Target, tyrosine phenol-lyase: MFLDARRFCPHLKQEEDFPAQALAAAIYVECGVRTMERGIISAGRDIKTGENHHPKLETVRITIPRRVYTYTHMDLVADGIIHLFKHKQDIKGLRFVYEPKQLRFFTARFEQK

Starting nanobody, numbered sequentially along the chain: QVQLVESGGGLVQTGDSLRLSCAASGRLDGVFLMGWFRQAPGKERELVAAITLRSGRTYYADFAKGRFTISRDNAKNMLYLRMSSLKPEDTAVYYCAAFSLPPEDDETVLEVYWGQGTQVTVSS

Structure prediction before any mutation:
Amino acid sequence: MFLDARRFCPHLKQEEDFPAQALAAAIYVECGVRTMERGIISAGRDIKTGENHHPKLETVRITIPRRVYTYTHMDLVADGIIHLFKHKQDIKGLRFVYEPKQLRFFTARFEQK
Amino acid sequence: QVQLVESGGGLVQTGDSLRLSCAASGRLDGVFLMGWFRQAPGKERELVAAITLRSGRTYYADFAKGRFTISRDNAKNMLYLRMSSLKPEDTAVYYCAAFSLPPEDDETVLEVYWGQGTQVTVSS
């Protein structure tokens, strides 16, 4: 719903590059705002086949503790958002460094391609 | 909970000026950044200009610098884009956007609202 990672990063393929996770990482690096992936990583794998589910949504939900942000913080968030929009073609896909069988959304590790 | 309505698009000639307007309504207390984006057929939606609502900081895409001016009327909740020295390459649908971090009890989630867009066509 909030940021559609496939529209934001059309150069990234859902199954190969994990666009919402890559976008979430880029937002955190750029502006220090914690985010949650809502797409192929959080959808997990089919228990029977081991293949990824392919959710229709590949989005990033930005979750911010309300009491942390001041007006100065809002300017930093704005700067980061603008920088990401200007440089969205530079956002690279991810690959698993470690993929656990369960709870991969919380415990998987990634590296940039 | 934020509604955005763009207006002011149309057909103009190369070198003309045009002012786009965006009326914002609804729950605006979380909106901290507004901007203009554009999308030509077959291309990605791209940033044109943005402005922070409290500090008034402005941001421009490289193609907009020197030709376009973003501004806001706080009293009317209006966002403007004045476009001058228009070129055929500026032909696109222009969208108003609002970025909101609305107040909530346990967490705040960034929300992005879009208008329906207004067509700008620049003939040679």
């Amino acid at each position: 719903m909030f940021l559609d990672a496939r529209r934001f990063c059309p150069h990234l393929k859902q199954e190969e590059d994990f666009p919402a996770q890559a976008l979430a990482a880029a937002i955190y690096v750029e502006c220090g705002v914690r985010t949650m992936e809502r797409g192929i990583i959080s959808a997990g794998r089919d228990i029977k086949t081991g293949e990824n589910h392919h959710p229709k949504l590949e989005t990033v939900r930005i979750t911010i503790p309300r009491r942390v942000y001041t007006y100065t913080h809002m300017d930093l968030v704005a700067d980061g958002i603008i920088h990401l929009f200007k440089h969205k073609q530079d956002i690279k896909g991810l690959r698993f460094v470690y993929e656990p069988k369960q709870l991969r959304f919380f415990t998987a590790r990634f590296e940039q391609k | 909970q934020v509604q955005l309505v763009e207006s002011g698009g149309g057909l103009v000639q190369t070198g003309d000026s045009l002012r786009l307007s965006c009326a914002a309504s609804g729950r605006l207390d979380g909106v901290f950044l507004m901007g203009w984006f554009r999308q030509a057929p077959g291309k990605e939606r791209e940033l044109v200009a943005a402005i922070t609502l409290r500090s008034g900081r402005t941001y421009y895409a490289d193609f907009a610098k020197g030709r376009f001016t973003i501004s806001r009327d706080n009293a009317k909740n209006m966002l403007y884009l004045r476009m001058s020295s228009l070129k055929p390459e500026d032909t696109a649908v222009y969208y108003c956007a609002a970025f909101s971090l609305p107040p909530e009890d346990d967490e705040t989630v960034l929300e992005v609202y879009w208008g329906q867009g207004t067509q700008v066509t620049v003939s040679s």

All structures and effects described here come from comparing computer predictions of the complex, and none has been measured.

## Variant 1: p.Glu107Trp

The replacement puts a large aromatic side chain in place of the acidic Glu107 in the binder's CDR3. The starting nanobody cannot be placed reliably on the target, so the glutamate has no known partners. With p.Glu107Trp in place, the binder is predicted to match the parent sequence, meaning the best design so far. Its placement stays uncertain, and the replacement is not kept.

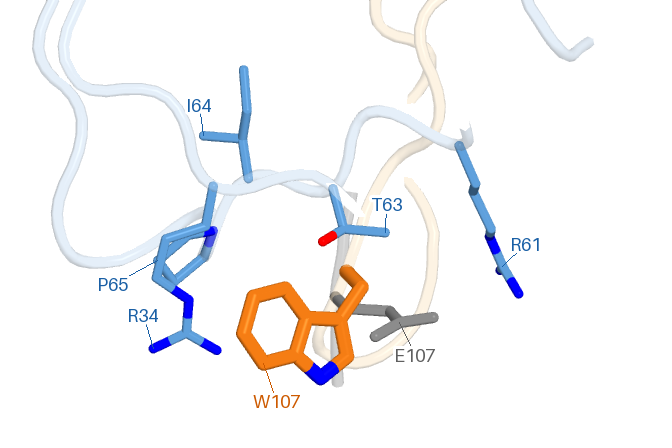
Close-up of p.Glu107Trp, with the old side chain in gray, the new one in orange and target residues, including Arg34, Arg61 and Thr63, in blue. Each close-up shows one of several predicted models, with close polar atoms joined by dashes; the text follows the consensus of the predictions, so the two can differ.

## Variant 2: p.Arg57Tyr + p.Phe99Arg

The binder trades a positive charge for a ring in CDR2, and a ring for a positive charge in CDR3. Neither original residue has dependable contacts. The predicted direction for binding is downward. The variant has no trustworthy pose to explain the decline or to separate the two replacements, and both are dropped.

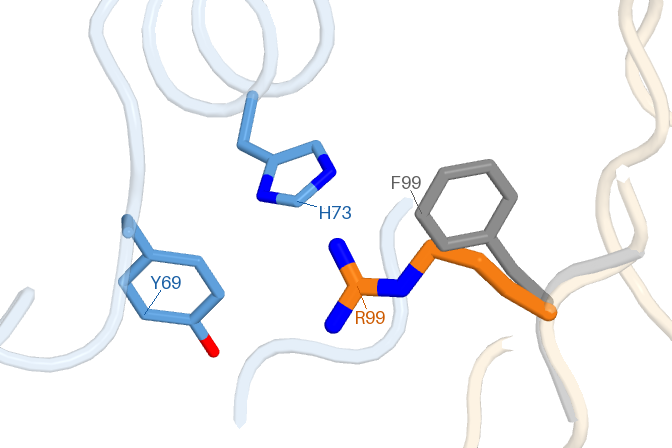
Close-up of p.Phe99Arg with target Tyr69 and His73, the old binder laid onto the new pose.

## Variant 3: p.Thr108Tyr

Binder Thr108, a small polar CDR3 residue with no assignable contacts, becomes a bulky tyrosine. Against the target, the variant is predicted to perform on par with the parent sequence. The added ring does not settle the binder into a defined position, and threonine stays.

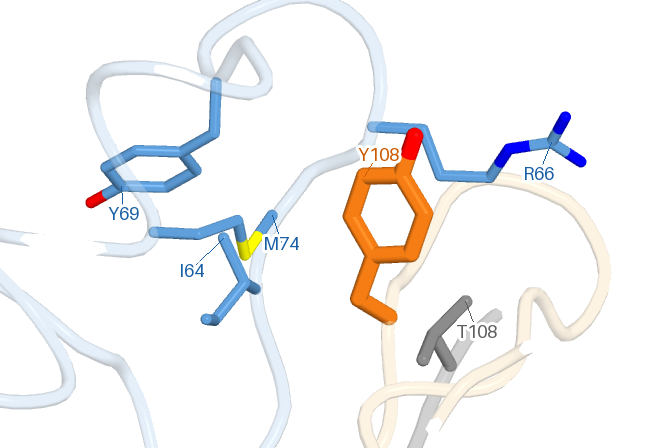
Close-up of p.Thr108Tyr with target Ile64, Arg66, Tyr69 and Met74.

## Variant 4: p.Thr108Ile

The same threonine becomes isoleucine, which keeps the branched shape but lacks the hydroxyl. With p.Thr108Ile in place, the modelled binder roughly equals the parent sequence, which is retained. The pose is still unresolved, suggesting that extra hydrophobic surface at this position is not enough to anchor the nanobody.

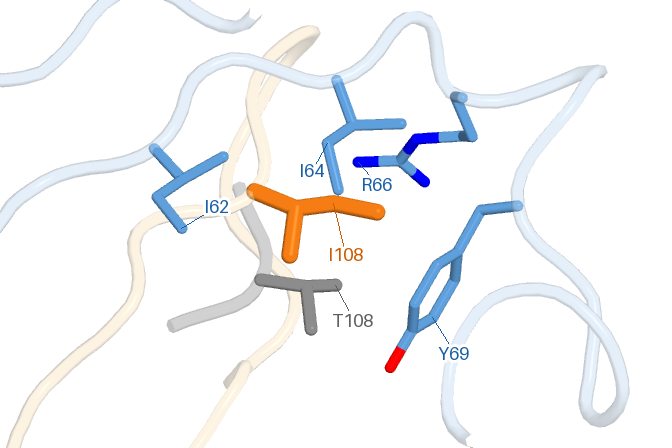
Close-up of p.Thr108Ile with target Ile62, Ile64, Arg66 and Tyr69.

## Variant 5: p.Leu101Phe

Leu101 in the binder's CDR3, also without established partners, becomes the larger, flatter phenylalanine. Predicted binding to the target moves upward.

The nanobody now adopts a well-defined pose, with Phe101 resting against target Ile62, Thr63, Ile64 and Met74. The ring probably fills this mostly hydrophobic patch more completely than leucine can, favoring one orientation over the alternatives. The replacement enters the parent sequence.

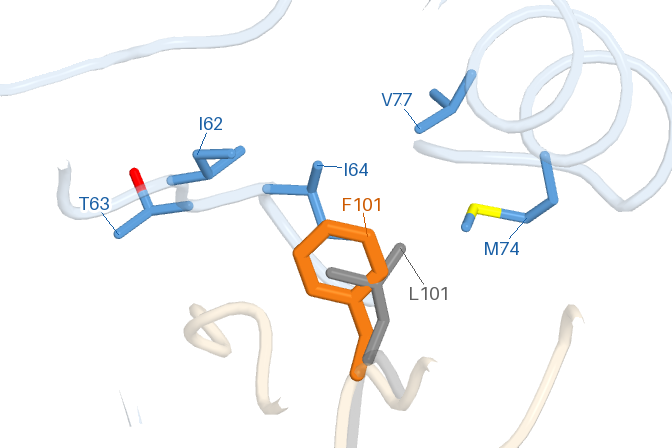
Close-up of p.Leu101Phe with target Ile62, Thr63, Ile64 and Met74.

## Variant 6: p.Leu110Val

Binder Leu110, in CDR3, is shortened to valine. The leucine lies against target Ile62, and their backbones share a hydrogen bond. Against the target, the variant is predicted to perform far worse than the parent sequence.

No reliable pose remains. Valine has the same backbone groups, so the likely cause is its shorter side chain, which branches nearer the main chain and may pack too poorly to hold the pairing together. Leucine stays.

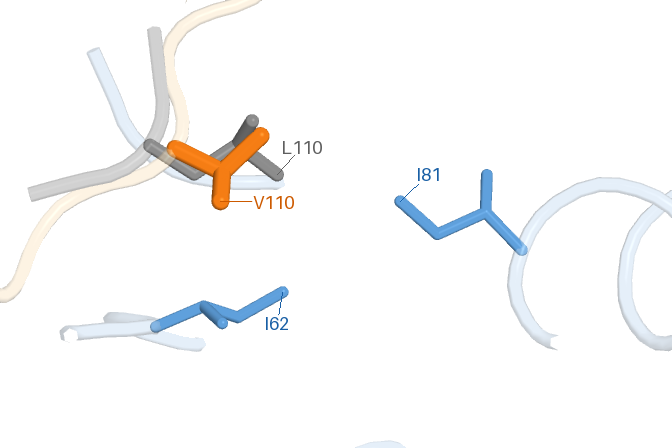
Close-up of p.Leu110Val with target Ile62 and Ile81, the variant laid onto the earlier design's pose.

## Variant 7: p.Leu33Lys

Lysine replaces Leu33 in the binder's CDR1, which sits against Ala78 and Ile82 on a target helix. With p.Leu33Lys in place, the binder is predicted to underperform the parent sequence by a wide margin.

Its position on the target becomes uncertain. Burying a charge costs favorable interactions with water, and these nonpolar helix residues presumably offer nothing in return. The replacement is discarded.

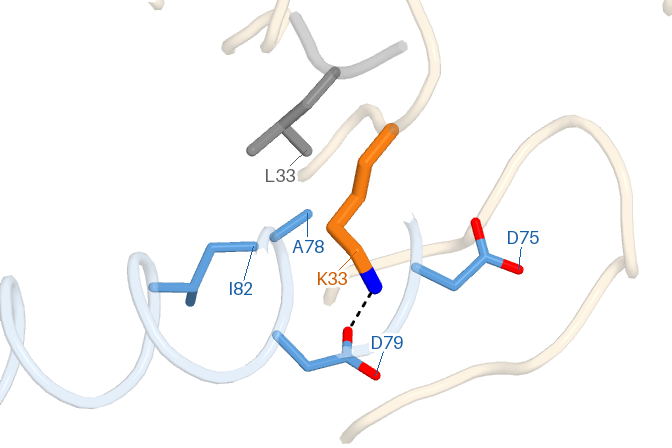
Close-up of p.Leu33Lys with target Asp75, Ala78, Asp79 and Ile82.

## Variant 8: p.Phe101Met

Binder Phe101, which contacts target Ile62, Thr63, Ile64 and Met74, becomes a flexible methionine. The direction of computed binding is downward, and the pose is no longer dependable. Methionine and the original leucine are both hydrophobic, yet neither yields a defined complex, so the patch seems to need the breadth or rigidity of a ring. Phenylalanine is retained.

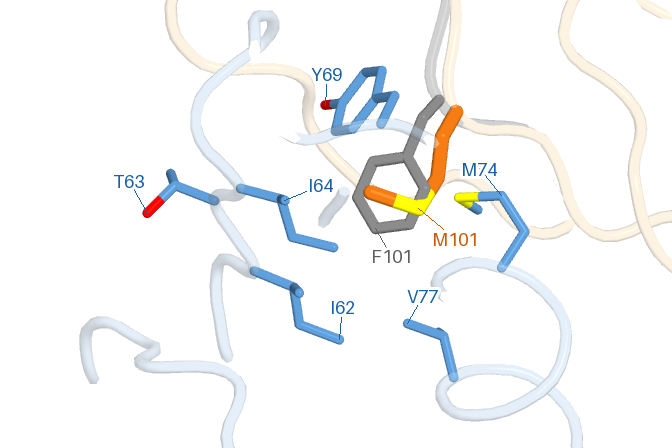
Close-up of p.Phe101Met with target Ile62, Thr63, Ile64 and Met74.

## Variant 9: p.Phe32His + p.Arg57Asn

Binder Phe32, in CDR1, covers target Met74, Val77, Ala78 and Ile81, while binder Arg57 forms a salt bridge with target Asp79. They become histidine and asparagine, respectively. In the prediction, this variant fares much worse against the target than the parent sequence.

It cannot be placed reliably and is dropped. A more polar ring may suit the hydrophobic helix face poorly, and asparagine cannot form the salt bridge, but the two effects cannot be separated.

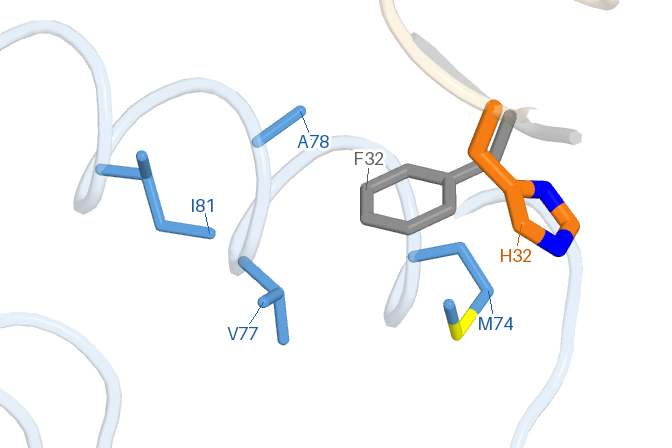
Close-up of p.Phe32His with target Met74, Val77, Ala78 and Ile81.

## Variant 10: p.Phe99Tyr + p.Glu107Gln

Binder Phe99, which leans on target Ile81 and Phe85, gains a hydroxyl. Binder Glu107, salt-bridged to target Arg34, loses its charge. With both replacements in place, the binder is expected to match the parent sequence, which stays unchanged.

Tyr99 keeps the same partners, and Gln107 lies against target Thr63 instead of bridging. Binder Phe101 picks up target Val77, binder Leu47 shifts from target Lys86 to Phe85, and binder Arg45 approaches the like-charged target Arg7. Binder Phe32 and Tyr59 lose packing with target Ile81 and Asp79, respectively. The salt bridge appears dispensable, although the other shifts could be offsetting its loss.

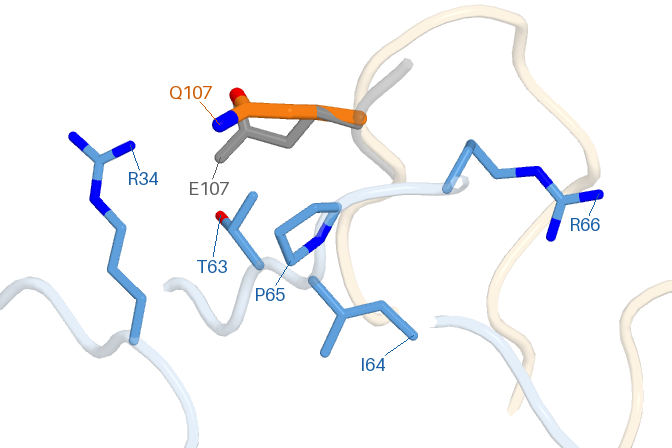
Close-up of p.Glu107Gln with target Arg34, Thr63 and Ile64.

## Variant 11: p.Phe32Met

Methionine replaces binder Phe32, the ring lying across target Met74, Val77, Ala78 and Ile81. Predicted binding moves sharply downward, and the complex loses its defined arrangement. This single replacement shows that the position matters in its own right. A broad, rigid ring probably covers the helix face in a way that a slender hydrophobic chain cannot, and phenylalanine stays.

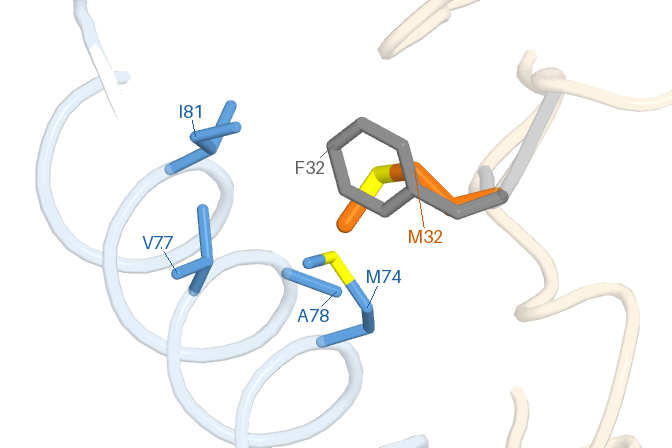
Close-up of p.Phe32Met with target Met74, Val77, Ala78 and Ile81.

## Variant 12: p.Phe32Tyr + p.Asp105Asn

Binder Phe32 gains a hydroxyl at that same helix face. In CDR3, Asp105, which only grazes target Arg66 and Arg67, becomes a neutral asparagine. Against the target, the modelled variant performs far worse than the parent sequence.

No clear pose emerges, and neither replacement is kept. A hydroxyl forced among nonpolar side chains is a plausible cause, given how little Asp105 touches, but the pair does not isolate it.

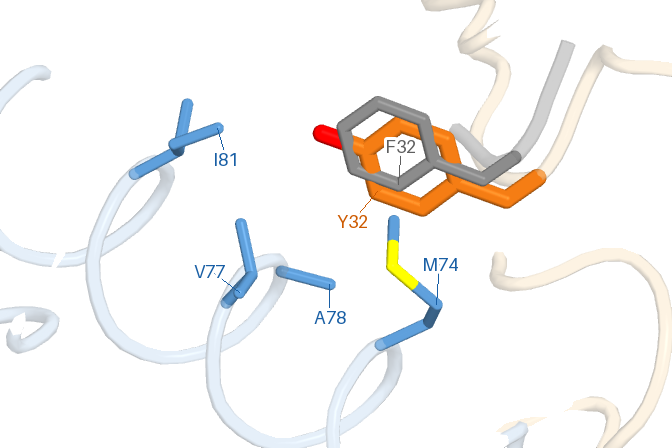
Close-up of p.Phe32Tyr with target Met74, Val77, Ala78 and Ile81.

## Variant 13: p.Phe32Tyr + p.Phe101Lys

Tyrosine at binder position 32 now comes with lysine at 101. The original rings both touch target Met74, with Phe32 extending along the helix and Phe101 reaching the target strand from Ile62 to Ile64. With this pair in place, the binder is predicted to fall far short of the parent sequence.

Its placement is unreliable, and it is set aside. Both replacements bring polar groups to a largely hydrophobic surface, so either or both could be responsible.

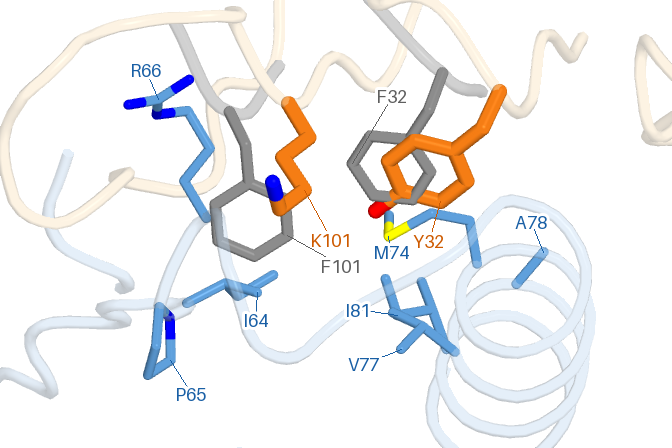
Close-up of p.Phe32Tyr + p.Phe101Lys with target Ile64, Met74, Val77, Ala78 and Ile81.

## Variant 14: p.Leu110Tyr

Binder Leu110, which meets target Ile62 through both packing and a backbone hydrogen bond, is enlarged to tyrosine. The computed direction for binding is steeply downward, with no credible pose. Since the smaller valine also does badly, the site probably needs a particular shape, and a long, rigid ring may push the paired backbones apart. Leucine remains.

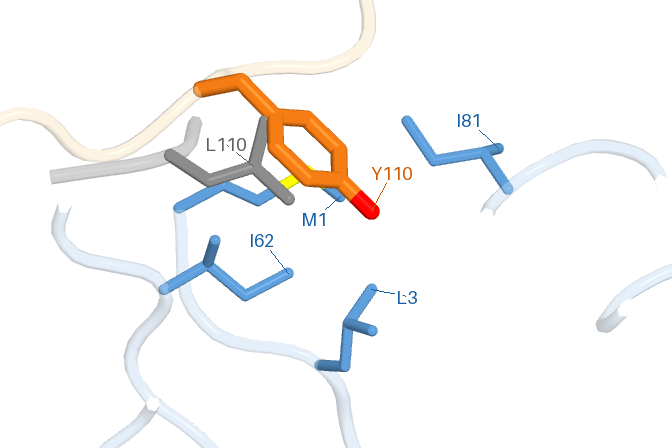
Close-up of p.Leu110Tyr with target Met1, Leu3, Ile62 and Ile81.

## Variant 15: p.Val112Glu

Glutamate replaces Val112, late in the binder's CDR3, where valine makes only glancing contact with target Met1 and Leu3. Against the target, the variant is predicted to perform far better than the parent sequence.

Glu112 lies along target Met1, Phe2 and Leu3 and hydrogen-bonds to the backbone of the latter two. Its carboxylate can accept bonds from backbone amides, which valine's side chain cannot, and this likely secures the target's N-terminal loop. Elsewhere, binder framework residue Glu44 gains packing and a salt bridge with target Lys88, and target Ile81 now touches binder Leu33 while losing binder Phe99. The replacement joins p.Leu101Phe in the parent sequence.

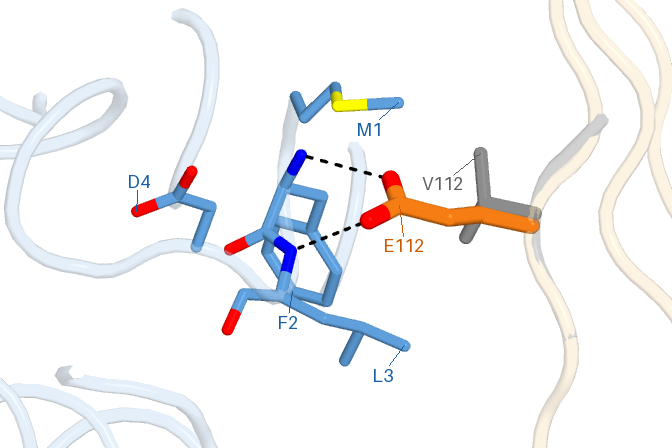
Close-up of p.Val112Glu with target Met1, Phe2, Leu3 and Asp4.

## Variant 16: p.Ser55Asn

Ser55 in the binder's CDR2, hydrogen-bonded to target Asp75, becomes asparagine. With p.Ser55Asn in place, the binder is predicted to be about level with the parent sequence.

Asn55 merely brushes target Asp75, but binder Arg54 forms a salt bridge to that aspartate, and binder Phe99 regains target Ile81. These gains may balance the lost hydrogen bond. Serine is kept.

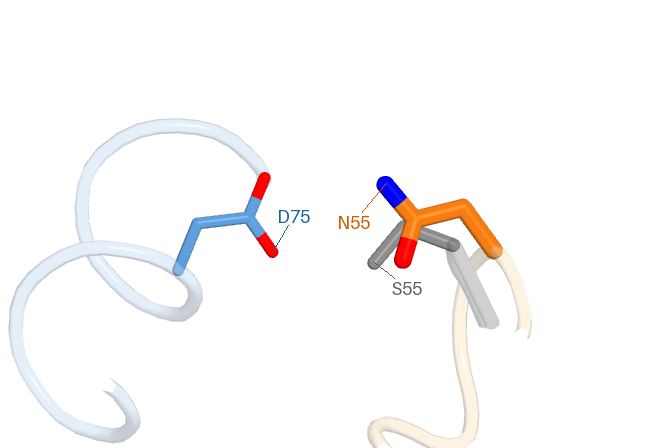
Close-up of p.Ser55Asn with target Asp75.

## Variant 17: p.Arg54Glu + p.Asp105Gly

Binder Arg54, in CDR2, packs against and hydrogen-bonds to target Tyr71, and its charge is now reversed. Binder Asp105, linked to target Arg66 by a backbone hydrogen bond, becomes glycine. The direction of predicted binding is upward.

Glu54 still rests on target Tyr71 without the hydrogen bond, and Gly105 scarcely reaches target Arg66, so the contacts do not explain the gain. Glycine might ease the CDR3 turn, but neither replacement can be credited alone. Both enter the parent sequence.

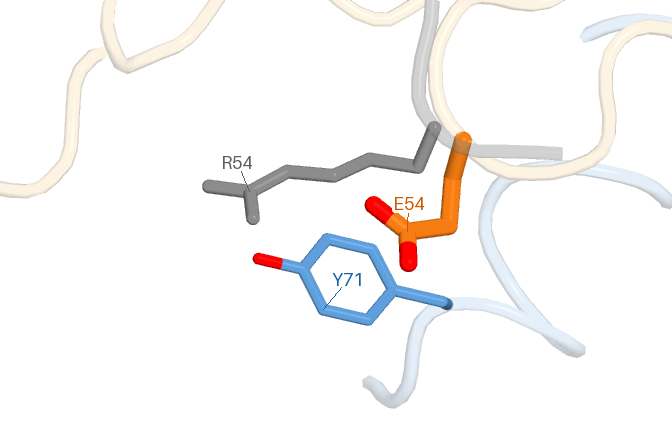
Close-up of p.Arg54Glu with target Tyr71.

## Variant 18: p.Asp106Gln

Asp106 in the binder's CDR3, whose backbone hydrogen-bonds to that of target Arg66, becomes the longer, neutral glutamine. Against the target, the variant is computed to do much worse than the parent sequence.

The pose becomes indeterminate. A backbone contact alone does not explain such dependence on the side chain, though aspartate may shape the loop or complement the nearby positive charge. The replacement is not kept.

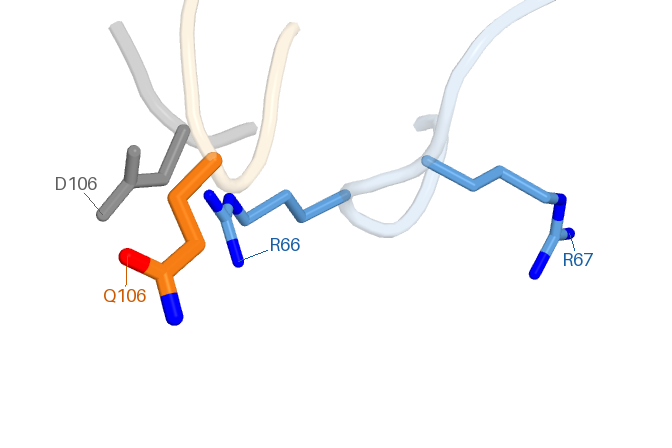
Close-up of p.Asp106Gln with target Arg66 and Arg67.

## Variant 19: p.Leu110Ile

Binder Leu110 becomes its isomer isoleucine. In the current parent sequence, the leucine touches target Phe2, Leu3 and Ile62 and keeps its backbone bond to Ile62. With p.Leu110Ile in place, the binder is predicted to trail the parent sequence by a large margin.

No dependable pose survives, and leucine stays. Size and hydrophobicity hardly change, which points to shape: isoleucine, like valine, branches next to the backbone, where it may disturb the close fit.

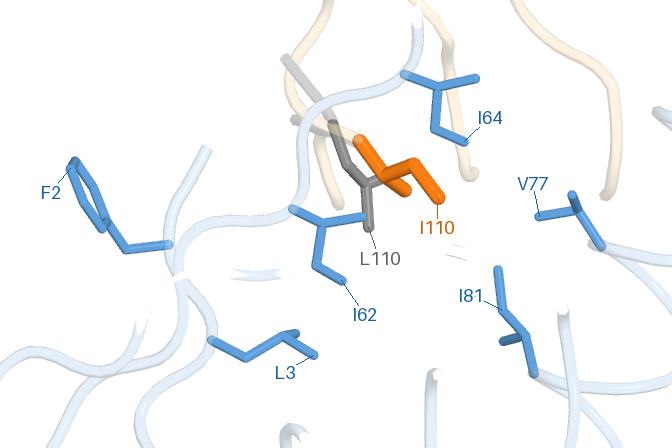
Close-up of p.Leu110Ile with target Phe2, Leu3, Ile62 and Ile81.

## Final design

The best design carries p.Arg54Glu + p.Leu101Phe + p.Asp105Gly + p.Val112Glu. It is predicted to bind far better than the starting nanobody, with a confidently modelled interface.

Final sequence: QVQLVESGGGLVQTGDSLRLSCAASGRLDGVFLMGWFRQAPGKERELVAAITLESGRTYYADFAKGRFTISRDNAKNMLYLRMSSLKPEDTAVYYCAAFSFPPEGDETVLEEYWGQGTQVTVSS

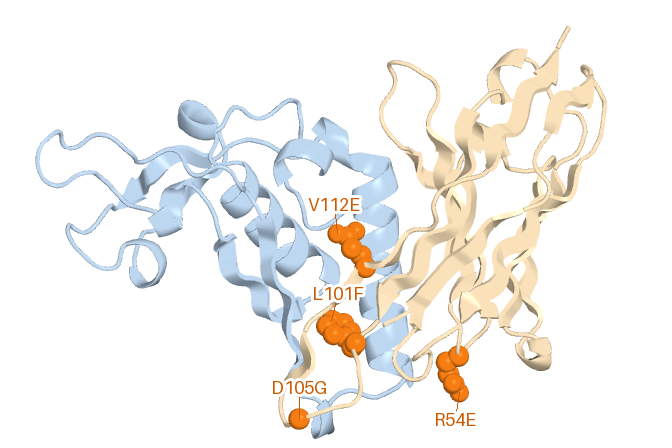
The whole final complex, with the target in pale blue, the binder in pale orange and the side chains that differ from the start as orange spheres.

## What this target wants from a binder

The predictions favor a closely fitted hydrophobic center over the target's Ile62 to Ile64 strand and the helix face from Met74 to Phe85. On the binder, this means phenylalanine at 32 and 101 and leucine at 33 and 110. Hydrophobicity alone appears insufficient, since methionine substitutes for neither ring, and valine, isoleucine and tyrosine all do poorly at 110. Lysine at 33 is also best avoided. Polar replacements at 32 and 101 look unfavorable, although they appear only in pairs of replacements.

Around this center, the predictions favor hydrogen bonds to the target's backbone. Binder Asp106, Thr108 and Leu110 pair with the main chain of target Arg66, Ile64 and Ile62, respectively. Side chains can still matter in such a pairing, and aspartate is strongly preferred to glutamine at 106. At binder position 112, glutamate engages the target's N-terminal backbone and brings a large predicted gain.

Some other positions seem more forgiving. The binder tolerates asparagine at 55, and tyrosine at 99 together with glutamine at 107, without predicted benefit, while Glu54 and Gly105 are favored as a pair.